User: The target is the KH-like domain of the GTPase Der from Nautilia profundicola.

Target sequence: KRIPTATLNKWIEEATIRHHLPTDIGGKEVKIFYATQYKTKPPTIALIMNRNKLHFSYRRYLVNFLRKKEDFEGTPIIFVARKKG

Starting nanobody, numbered sequentially: EVQLVESGGGLVQAGGSLRLFCAASGFTSNDGVFAWLRQAPGKRREWVATIDYGGKADYADSVKDRFTISRDNAKNTVSLQMNSLKPEDTAIYFCARTAMKYRGGVFVLNIYWGQGTQVTVSS

Modelled complex:
């Protein structure tokens, strides 16, 4: 299953405004700039961020949020964090 | 510069109604998602409602059927009608809005916040 990039980013907007990402250890803001799906087996989503890792609890939140929007037929959803700036 | 200003907070008796307003300025597009969130004393900030640019609203279970979020894209404002208020609705209410900016060849998602408005519901 491939999600259009515009749709995916709308879902990321909704998810992040509902539940803010945890700050890092220094108290600095962690942001997701945008997302794109670049694989379908398994569904793999790149998160372009100001960090190269996504907190475990937030990853679970995003998986749960996305599954409410789209079933993905029980397959794992993979997130890859990529730092940009 | 981006600014969000909330208004309409106050003291109200349980069972009463109150309408909050949020005026947004400085945004270069009107396609952002608006949200209301709230923070009660000693608790984490919690999501209350979202409304997208097409007017599709969604609500936290605790306020569903009592609160209504609305937006006016021409005025770049959002409001929250709160009916059947309960003491547990007492909190500082924050307006928030997303903005997607194109910079350096990429889109960057930002979330902007107002300073909050106090809502107090007495029994």
């Amino acid at each position: 299953k491939r999600i259009p990039t515009a749709t995916l980013n709308k879902w990321i907007e909704e998810a992040t405004i509902r539940h803010h990402l945890p700050t890092d250890i220094g108290g600095k803001e962690v942001k997701i700039f945008y997302a794109t799906q670049y694989k379908t087996k398994p569904p793999t989503i790149a998160l372009i961020m100001n960090r190269n890792k996504l907190h475990f609890s937030y990853r679970r939140y995003l998986v749960n949020f996305l599954r409410k929007k789209e079933d993905f037929e029980g397959t794992p959803i993979i997130f890859v964090a990529r730092k940009k700036g | 510069e981006v600014q969000l200003v909330e208004s309409g907070g106050g003291l109200v008796q349980a069972g009463g109604s109150l309408r909050l307003f949020c005026a947004a300025s400085g945004f270069t597009s009107n396609d952002g998602v608006f949200a209301w969130l709230r923070q009660a004393p000693g608790k984490r900030r919690e999501w209350v409602a979202t409304i997208d640019y097409g007017g599709k609203a969604d609500y936290a279970d605790s306020v569903k059927d009592r609160f209504t979020i609305s937006r006016d894209n021409a005025k770049n404002t959002v409001s929250l009608q709160m009916n059947s208020l309960k003491p547990e609705d007492t909190a500082i209410y924050f307006c928030a809005r997303t903005a997607m900016k194109y910079r350096g060849g990429v889109f960057v998602l930002n979330i902007y916040w107002g300073q909050g408005t106090q809502v107090t519901v007495s029994s």

All structures and outcomes here are computed, not measured. Rate p.Ala35Gln with p.Val108Met as a modification to the binder.

Advisor: Very harmful, most likely, so the starting nanobody remains the working design. Its Ala35 in CDR1 rests against target Ile17, and its Val108 in CDR3 against target Phe33. The mutant has no reliable pose; glutamine may be too large and polar beside Ile17.

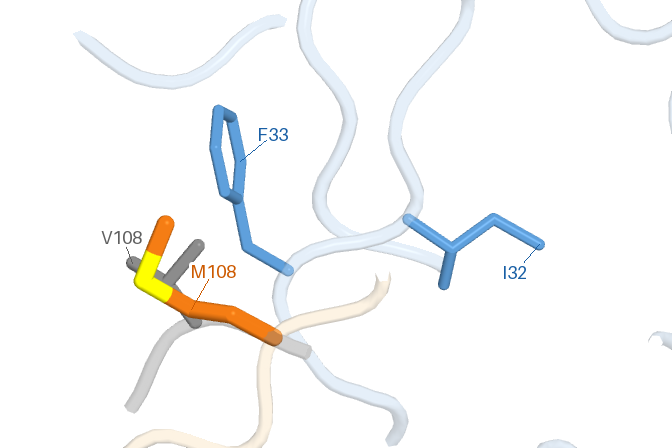
The p.Val108Met change, old side chain gray and new orange, with target Ile32 and Phe33 in blue. Only one of the repeated predictions is pictured each time, with dashes for its possible hydrogen bonds; the text follows the consensus of the predictions, so the two can differ.

User: Should I prioritize p.Ala35Ile with p.Phe107Leu?

Advisor: No, predicted binding falls sharply. Binder Phe107 in CDR3 only grazes target Phe33 and Tyr34, so crowding of target Ile17 by the larger residue 35 is a plausible cause. The mutant cannot be placed confidently enough to tell.

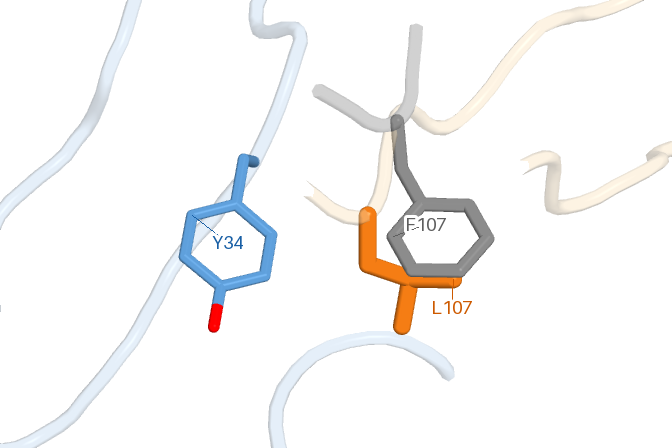
The p.Phe107Leu change beside target Tyr34.

User: Evaluate the effect of p.Val106Ile with p.Val108Tyr on affinity.

Advisor: No discernible effect is predicted, and neither change is kept. In CDR3, Ile106 loosens valine's contact with target Tyr34 and Lys84, while Tyr108 lies against target Phe33 as valine does. The extra bulk appears to add nothing.

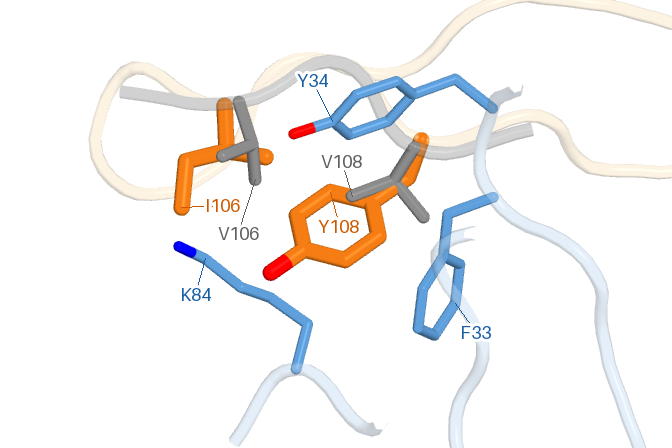
The p.Val106Ile and p.Val108Tyr changes with target Phe33, Tyr34 and Lys84.

User: Rate p.Phe107Pro with p.Val108Glu.

Advisor: Beneficial, most likely, and this becomes the working design. Pro107 nestles against target Tyr34, which phenylalanine only brushes. Glu108 keeps the contact with target Phe33 and adds a salt bridge to target Lys84. A stiffer loop and the charge pairing could both contribute.

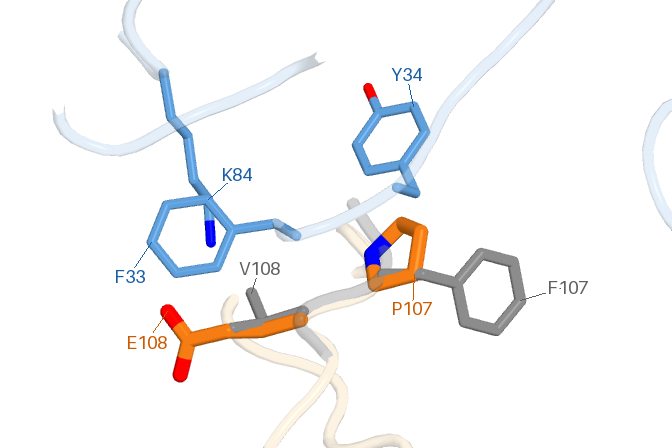
The p.Phe107Pro and p.Val108Glu changes with target Phe33, Tyr34 and Lys84.

User: Is p.Asp31Ile with p.Leu109Asn worth prioritizing?

Advisor: No, binding is expected to fall. Ile31 in CDR1 loses aspartate's backbone hydrogen bond to target Lys10. Asn109 in CDR3 keeps the main-chain hydrogen bond with target Phe33 but gives up leucine's packing against target Glu13 and Phe33. Either loss could matter.

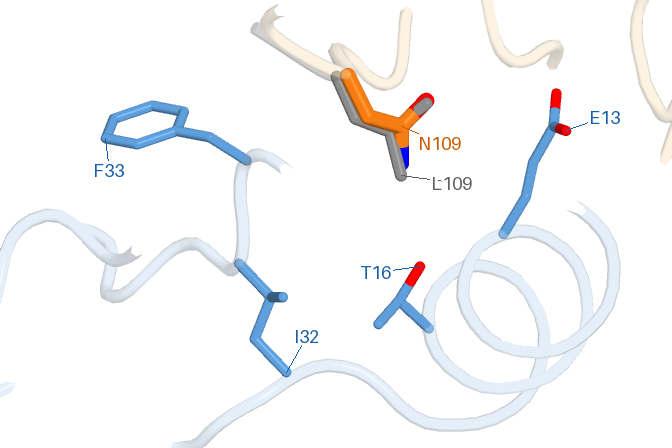
The p.Leu109Asn change among target Glu13, Thr16, Ile32 and Phe33.

User: How does p.Val33Tyr with p.Glu108Asp affect affinity?

Advisor: Modelled affinity is about the same, so the working design stands. Tyr33 in CDR1 extends valine's contact with target Glu13 to Glu14. Asp108 stays against target Phe33 and switches its salt bridge from target Lys84 to Lys31. Elsewhere, binder Asp58 loses its packing with target Arg18, so gains and losses may cancel.

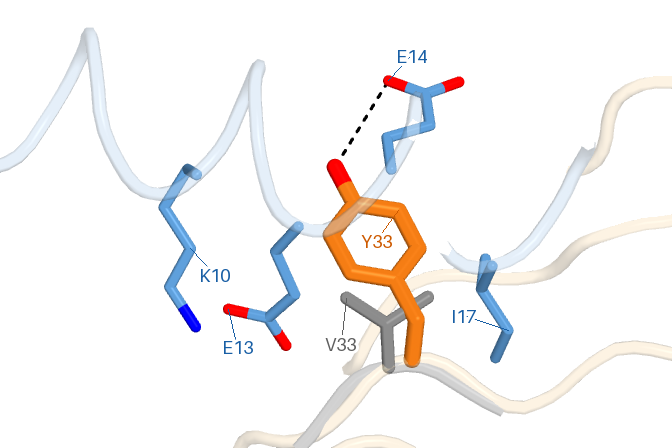
The p.Val33Tyr change with target Lys10, Glu13, Glu14 and Ile17.

User: Rate p.Asp52Thr with p.Val106Gln.

Advisor: Probably beneficial, and both changes are carried forward. Asp52 in CDR2 sits near the similarly charged target Glu14, whereas neutral threonine packs against it. That may relieve repulsion, although binder Asp58 now approaches the same glutamate. Gln106 keeps valine's packing with target Lys84 but not Tyr34, and neither change can take sole credit.

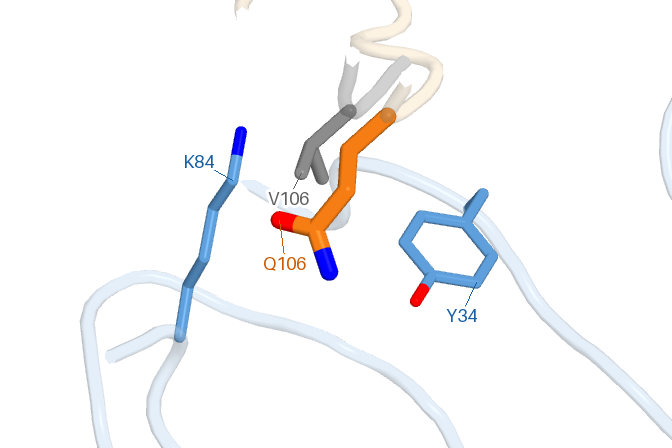
The p.Val106Gln change with target Tyr34 and Lys84.

User: Should I prioritize p.Arg97Lys with p.Arg103Ser?

Advisor: There is no particular reason to; predicted binding is essentially unchanged. Before and after, these CDR3 positions only skim the target, 97 at Ile17 and 103 at Lys84, which may explain their tolerance.

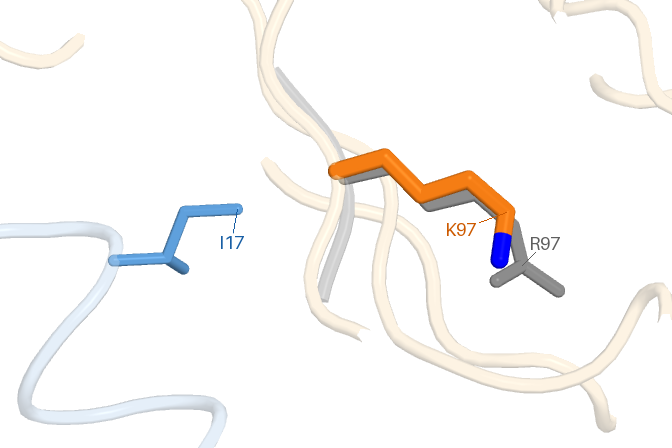
The p.Arg97Lys change near target Ile17.

User: Evaluate p.Val33Ile with p.Asn110His.

Advisor: Computed affinity hardly moves, and neither is kept. Binder Ile33 presses against target Glu13, Glu14 and Ile17, which valine now scarcely reaches, but binder Thr52 loses its packing with Glu14. His110 in CDR3 preserves asparagine's hydrogen bond to target Lys31.

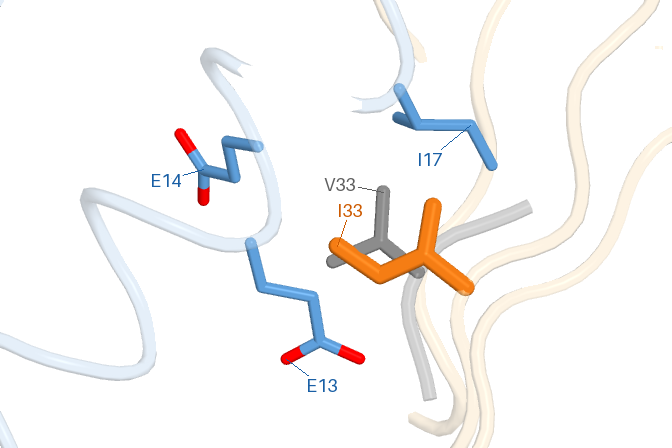
The p.Val33Ile change with target Glu13, Glu14 and Ile17.

User: How would you rate p.Lys101Glu?

Advisor: It is predicted to be beneficial and joins the working design. Neither residue at this CDR3 position touches the target consistently, and binder Glu108 loses its salt bridge to target Lys84, so the contacts do not explain the gain. Longer-range attraction to a lysine-rich target is one possibility.

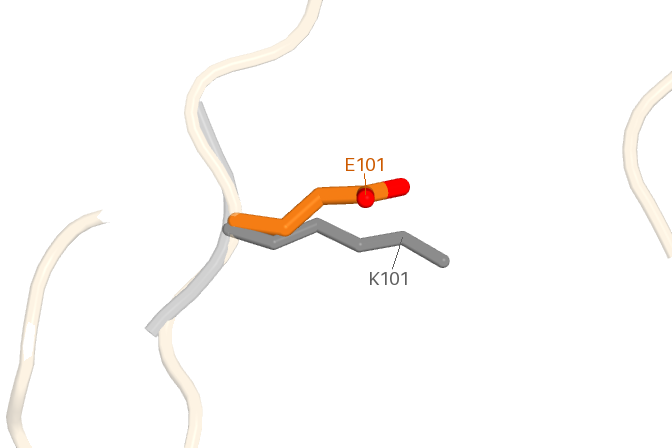
The p.Lys101Glu change, with no target residue close enough to draw.

User: Does p.Thr52Lys with p.Glu108Pro deserve priority?

Advisor: No, expected binding drops steeply. Lys52 trades threonine's packing for a salt bridge with target Glu14, but brings its positive charge near target Lys69. Pro108 loses glutamate's current salt bridge to target Lys31 and most of its contact with target Phe33. Those costs seem to outweigh the new pairing.

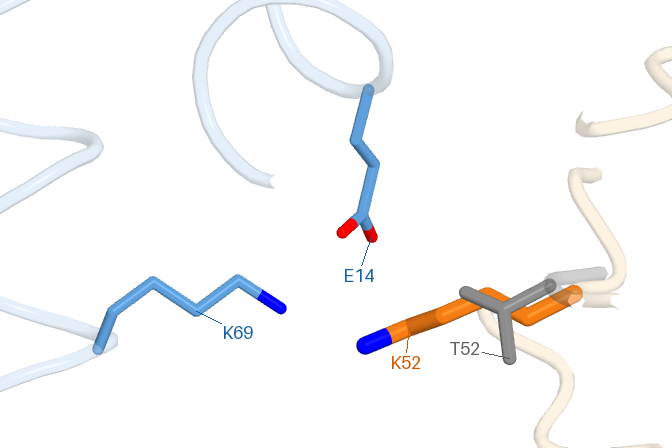
The p.Thr52Lys change with target Glu14 and Lys69.

User: Evaluate the effect of p.Ala35Val with p.Thr50Ser.

Advisor: Predicted affinity decreases greatly. Val35 still meets target Ile17, and Ser50 in CDR2 hydrogen-bonds to target Arg18, which threonine only grazes. However, binder Ile111 loses its packing against target Thr16. Even a little added bulk at 35 may shift the target helix, though that change is not isolated.

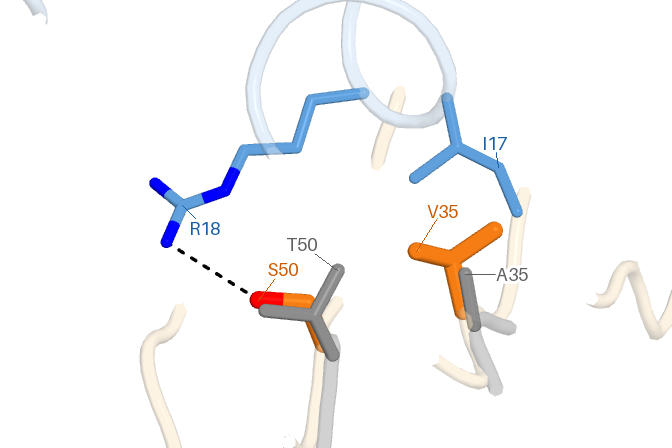
The p.Thr50Ser and p.Ala35Val changes with target Ile17 and Arg18.

User: Rate p.Gln106Tyr with p.Leu109Asp.

Advisor: Very harmful, most likely, and no dependable pose emerges. Binder Gln106 is by now peripheral, while Leu109 lies against target Glu13 and Phe33. Aspartate would remove that hydrophobic contact and put a negative charge near Glu13, a plausible double penalty.

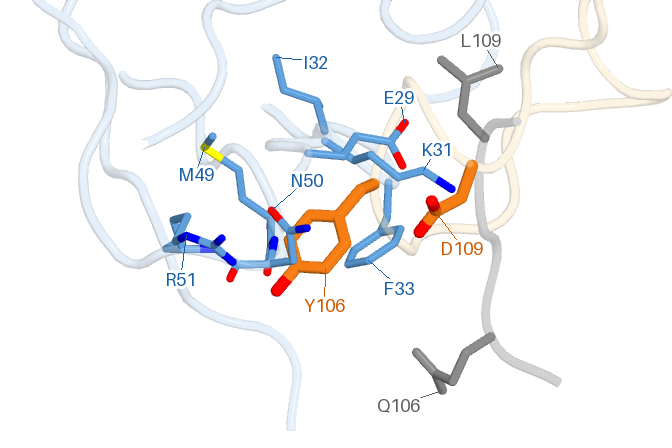
The p.Leu109Asp and p.Gln106Tyr changes laid onto the earlier design's pose, with target residues including Lys31, Ile32 and Phe33.

User: Should I prioritize p.Arg97Phe with p.Glu108Arg?

Advisor: No, modelled binding weakens. Phe97, like arginine, hardly reaches target Ile17. Arg108 stays against target Phe33, but target Lys31 loses both its salt bridge and its hydrogen bond with binder Asn110. A positive charge probably suits the nearby lysines poorly.

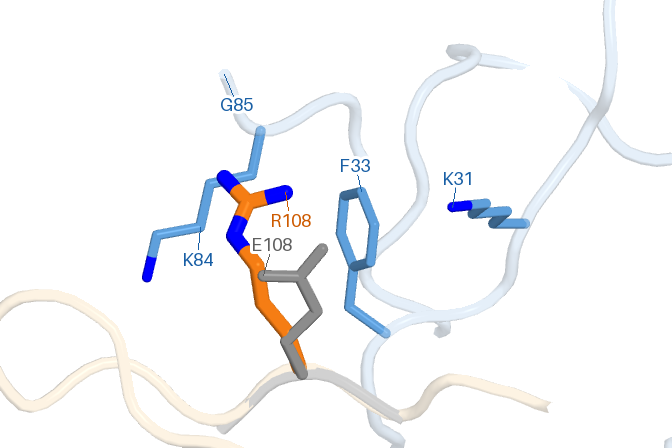
The p.Glu108Arg change with target Lys31, Phe33, Lys84 and Gly85.

User: What does p.Ala35Tyr with p.Glu108Ile do to affinity?

Advisor: A large decrease is predicted, with no trustworthy pose. Ile108 cannot form the salt bridge to target Lys31, but uncharged valine and tyrosine at 108 allow a pose in earlier designs. That points suspicion at the bulky ring replacing alanine against target Ile17.

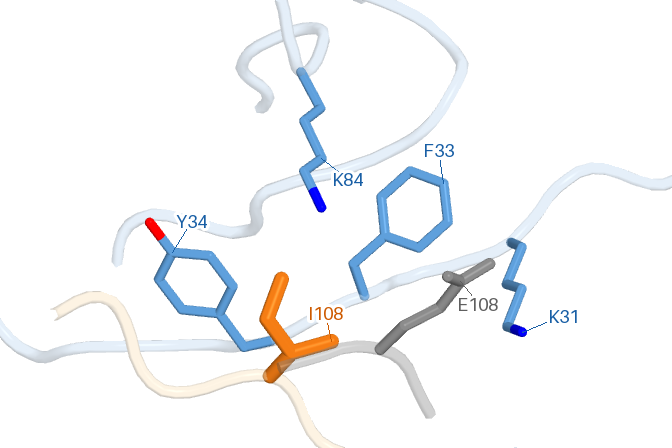
The p.Glu108Ile change with target Lys31, Phe33, Tyr34 and Lys84.

User: Rate p.Phe34Met with p.Asn110Tyr.

Advisor: It is expected to be very harmful, and its placement is uncertain. Binder Phe34 in CDR1 scarcely meets target Ile17 but may support the nanobody's fold. Binder Asn110 hydrogen-bonds to target Lys31, and tyrosine may be too large where histidine fits.

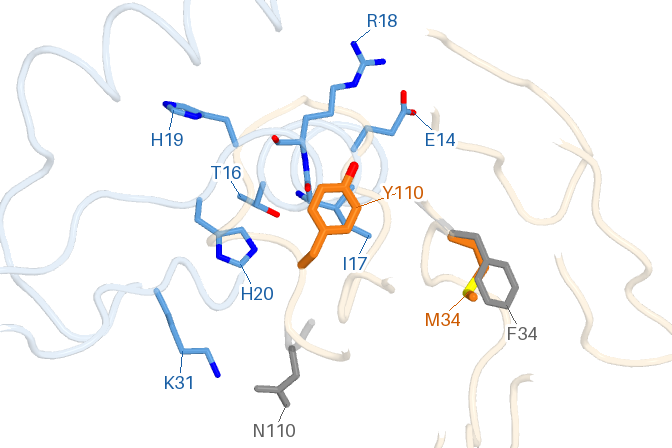
The p.Asn110Tyr and p.Phe34Met changes laid onto the earlier design's pose, with target residues including Ile17, His20 and Lys31.

User: Is p.Ala96Leu with p.Pro107Tyr one to prioritize?

Advisor: No, computed binding falls. Leu96 in CDR3 retains alanine's contact with target Ile17, while Tyr107 loses proline's close fit against target Tyr34. This echoes the loose contact of phenylalanine at 107, though bulk at 96 could also hurt.

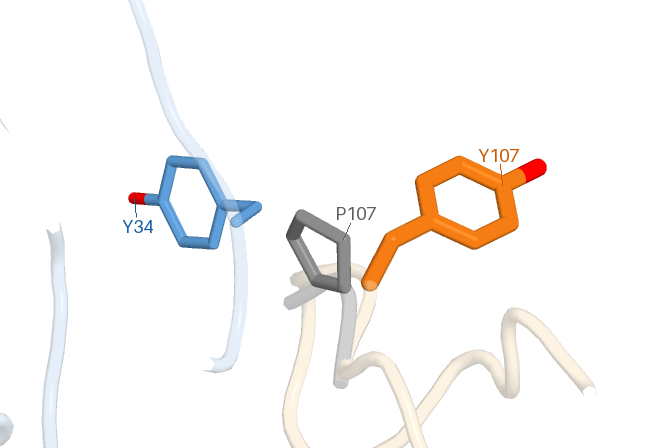
The p.Pro107Tyr change beside target Tyr34.

User: Evaluate p.Lys56Trp with p.Thr98Tyr.

Advisor: Predicted affinity decreases sharply, and the mutant finds no convincing pose. Replacing Lys56 in CDR2 removes a like charge near target Lys69, which might otherwise help. But Thr98 in CDR3 hydrogen-bonds to target Glu13 and fits against it and Ile17, a space tyrosine may overfill.

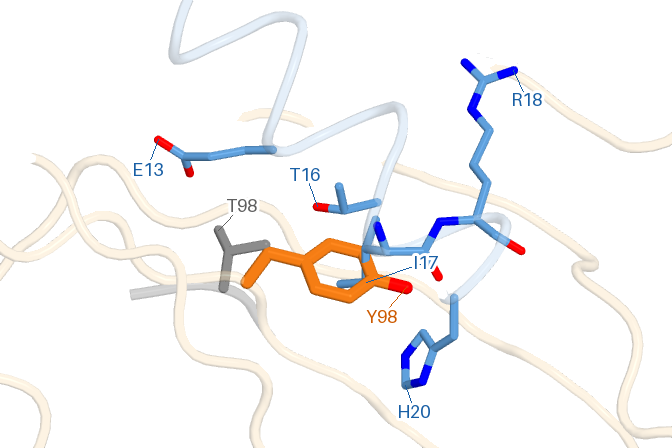
The p.Thr98Tyr change laid onto the earlier design's pose, with target residues including Glu13, Thr16 and Ile17.

User: Which design is best overall, and what does this target want from a binder?

Advisor: The best carries p.Asp52Thr, p.Lys101Glu, p.Val106Gln, p.Phe107Pro and p.Val108Glu. It is predicted to bind far better than the start, with a confidently modelled interface.

Its sequence: EVQLVESGGGLVQAGGSLRLFCAASGFTSNDGVFAWLRQAPGKRREWVATITYGGKADYADSVKDRFTISRDNAKNTVSLQMNSLKPEDTAIYFCARTAMEYRGGQPELNIYWGQGTQVTVSS

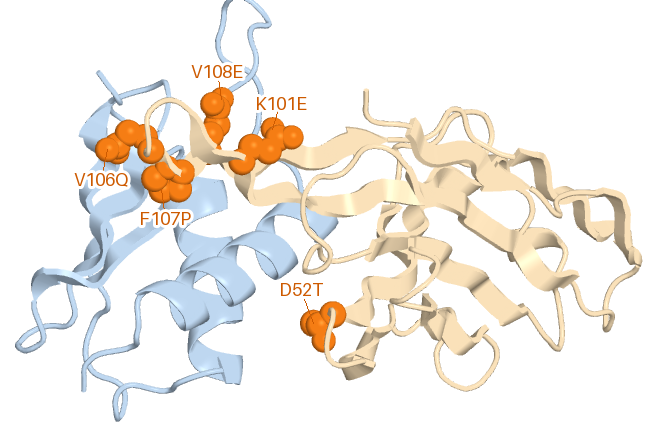
The final complex, target pale blue and binder pale orange, with side chains that differ from the start as orange spheres.

The predictions favor small side chains around the target's helical Ile17: binder Ala35, Ala96 and Thr98, the last also hydrogen-bonding to target Glu13. Around them, binder Trp47 and Asp58 hold target Arg18, Ile111 covers target Thr16 and Ile17, Trp113 meets target His20, and Asp31 pairs with target Lys10.

Along the target strand at Phe33 and Tyr34, they favor proline at binder position 107, an acidic residue at 108 and hydrophobic leucine at 109, with asparagine or histidine at 110 to reach target Lys31. Neutral threonine appears to suit position 52, near the opposite charges of target Glu14 and Lys69, and glutamate is preferred to lysine at 101.

They argue against enlarging binder residues 35 or 98, making 109 polar, or placing arginine or proline at 108. Only the change at 101 appears alone, so the other preferences are inferences from paired changes.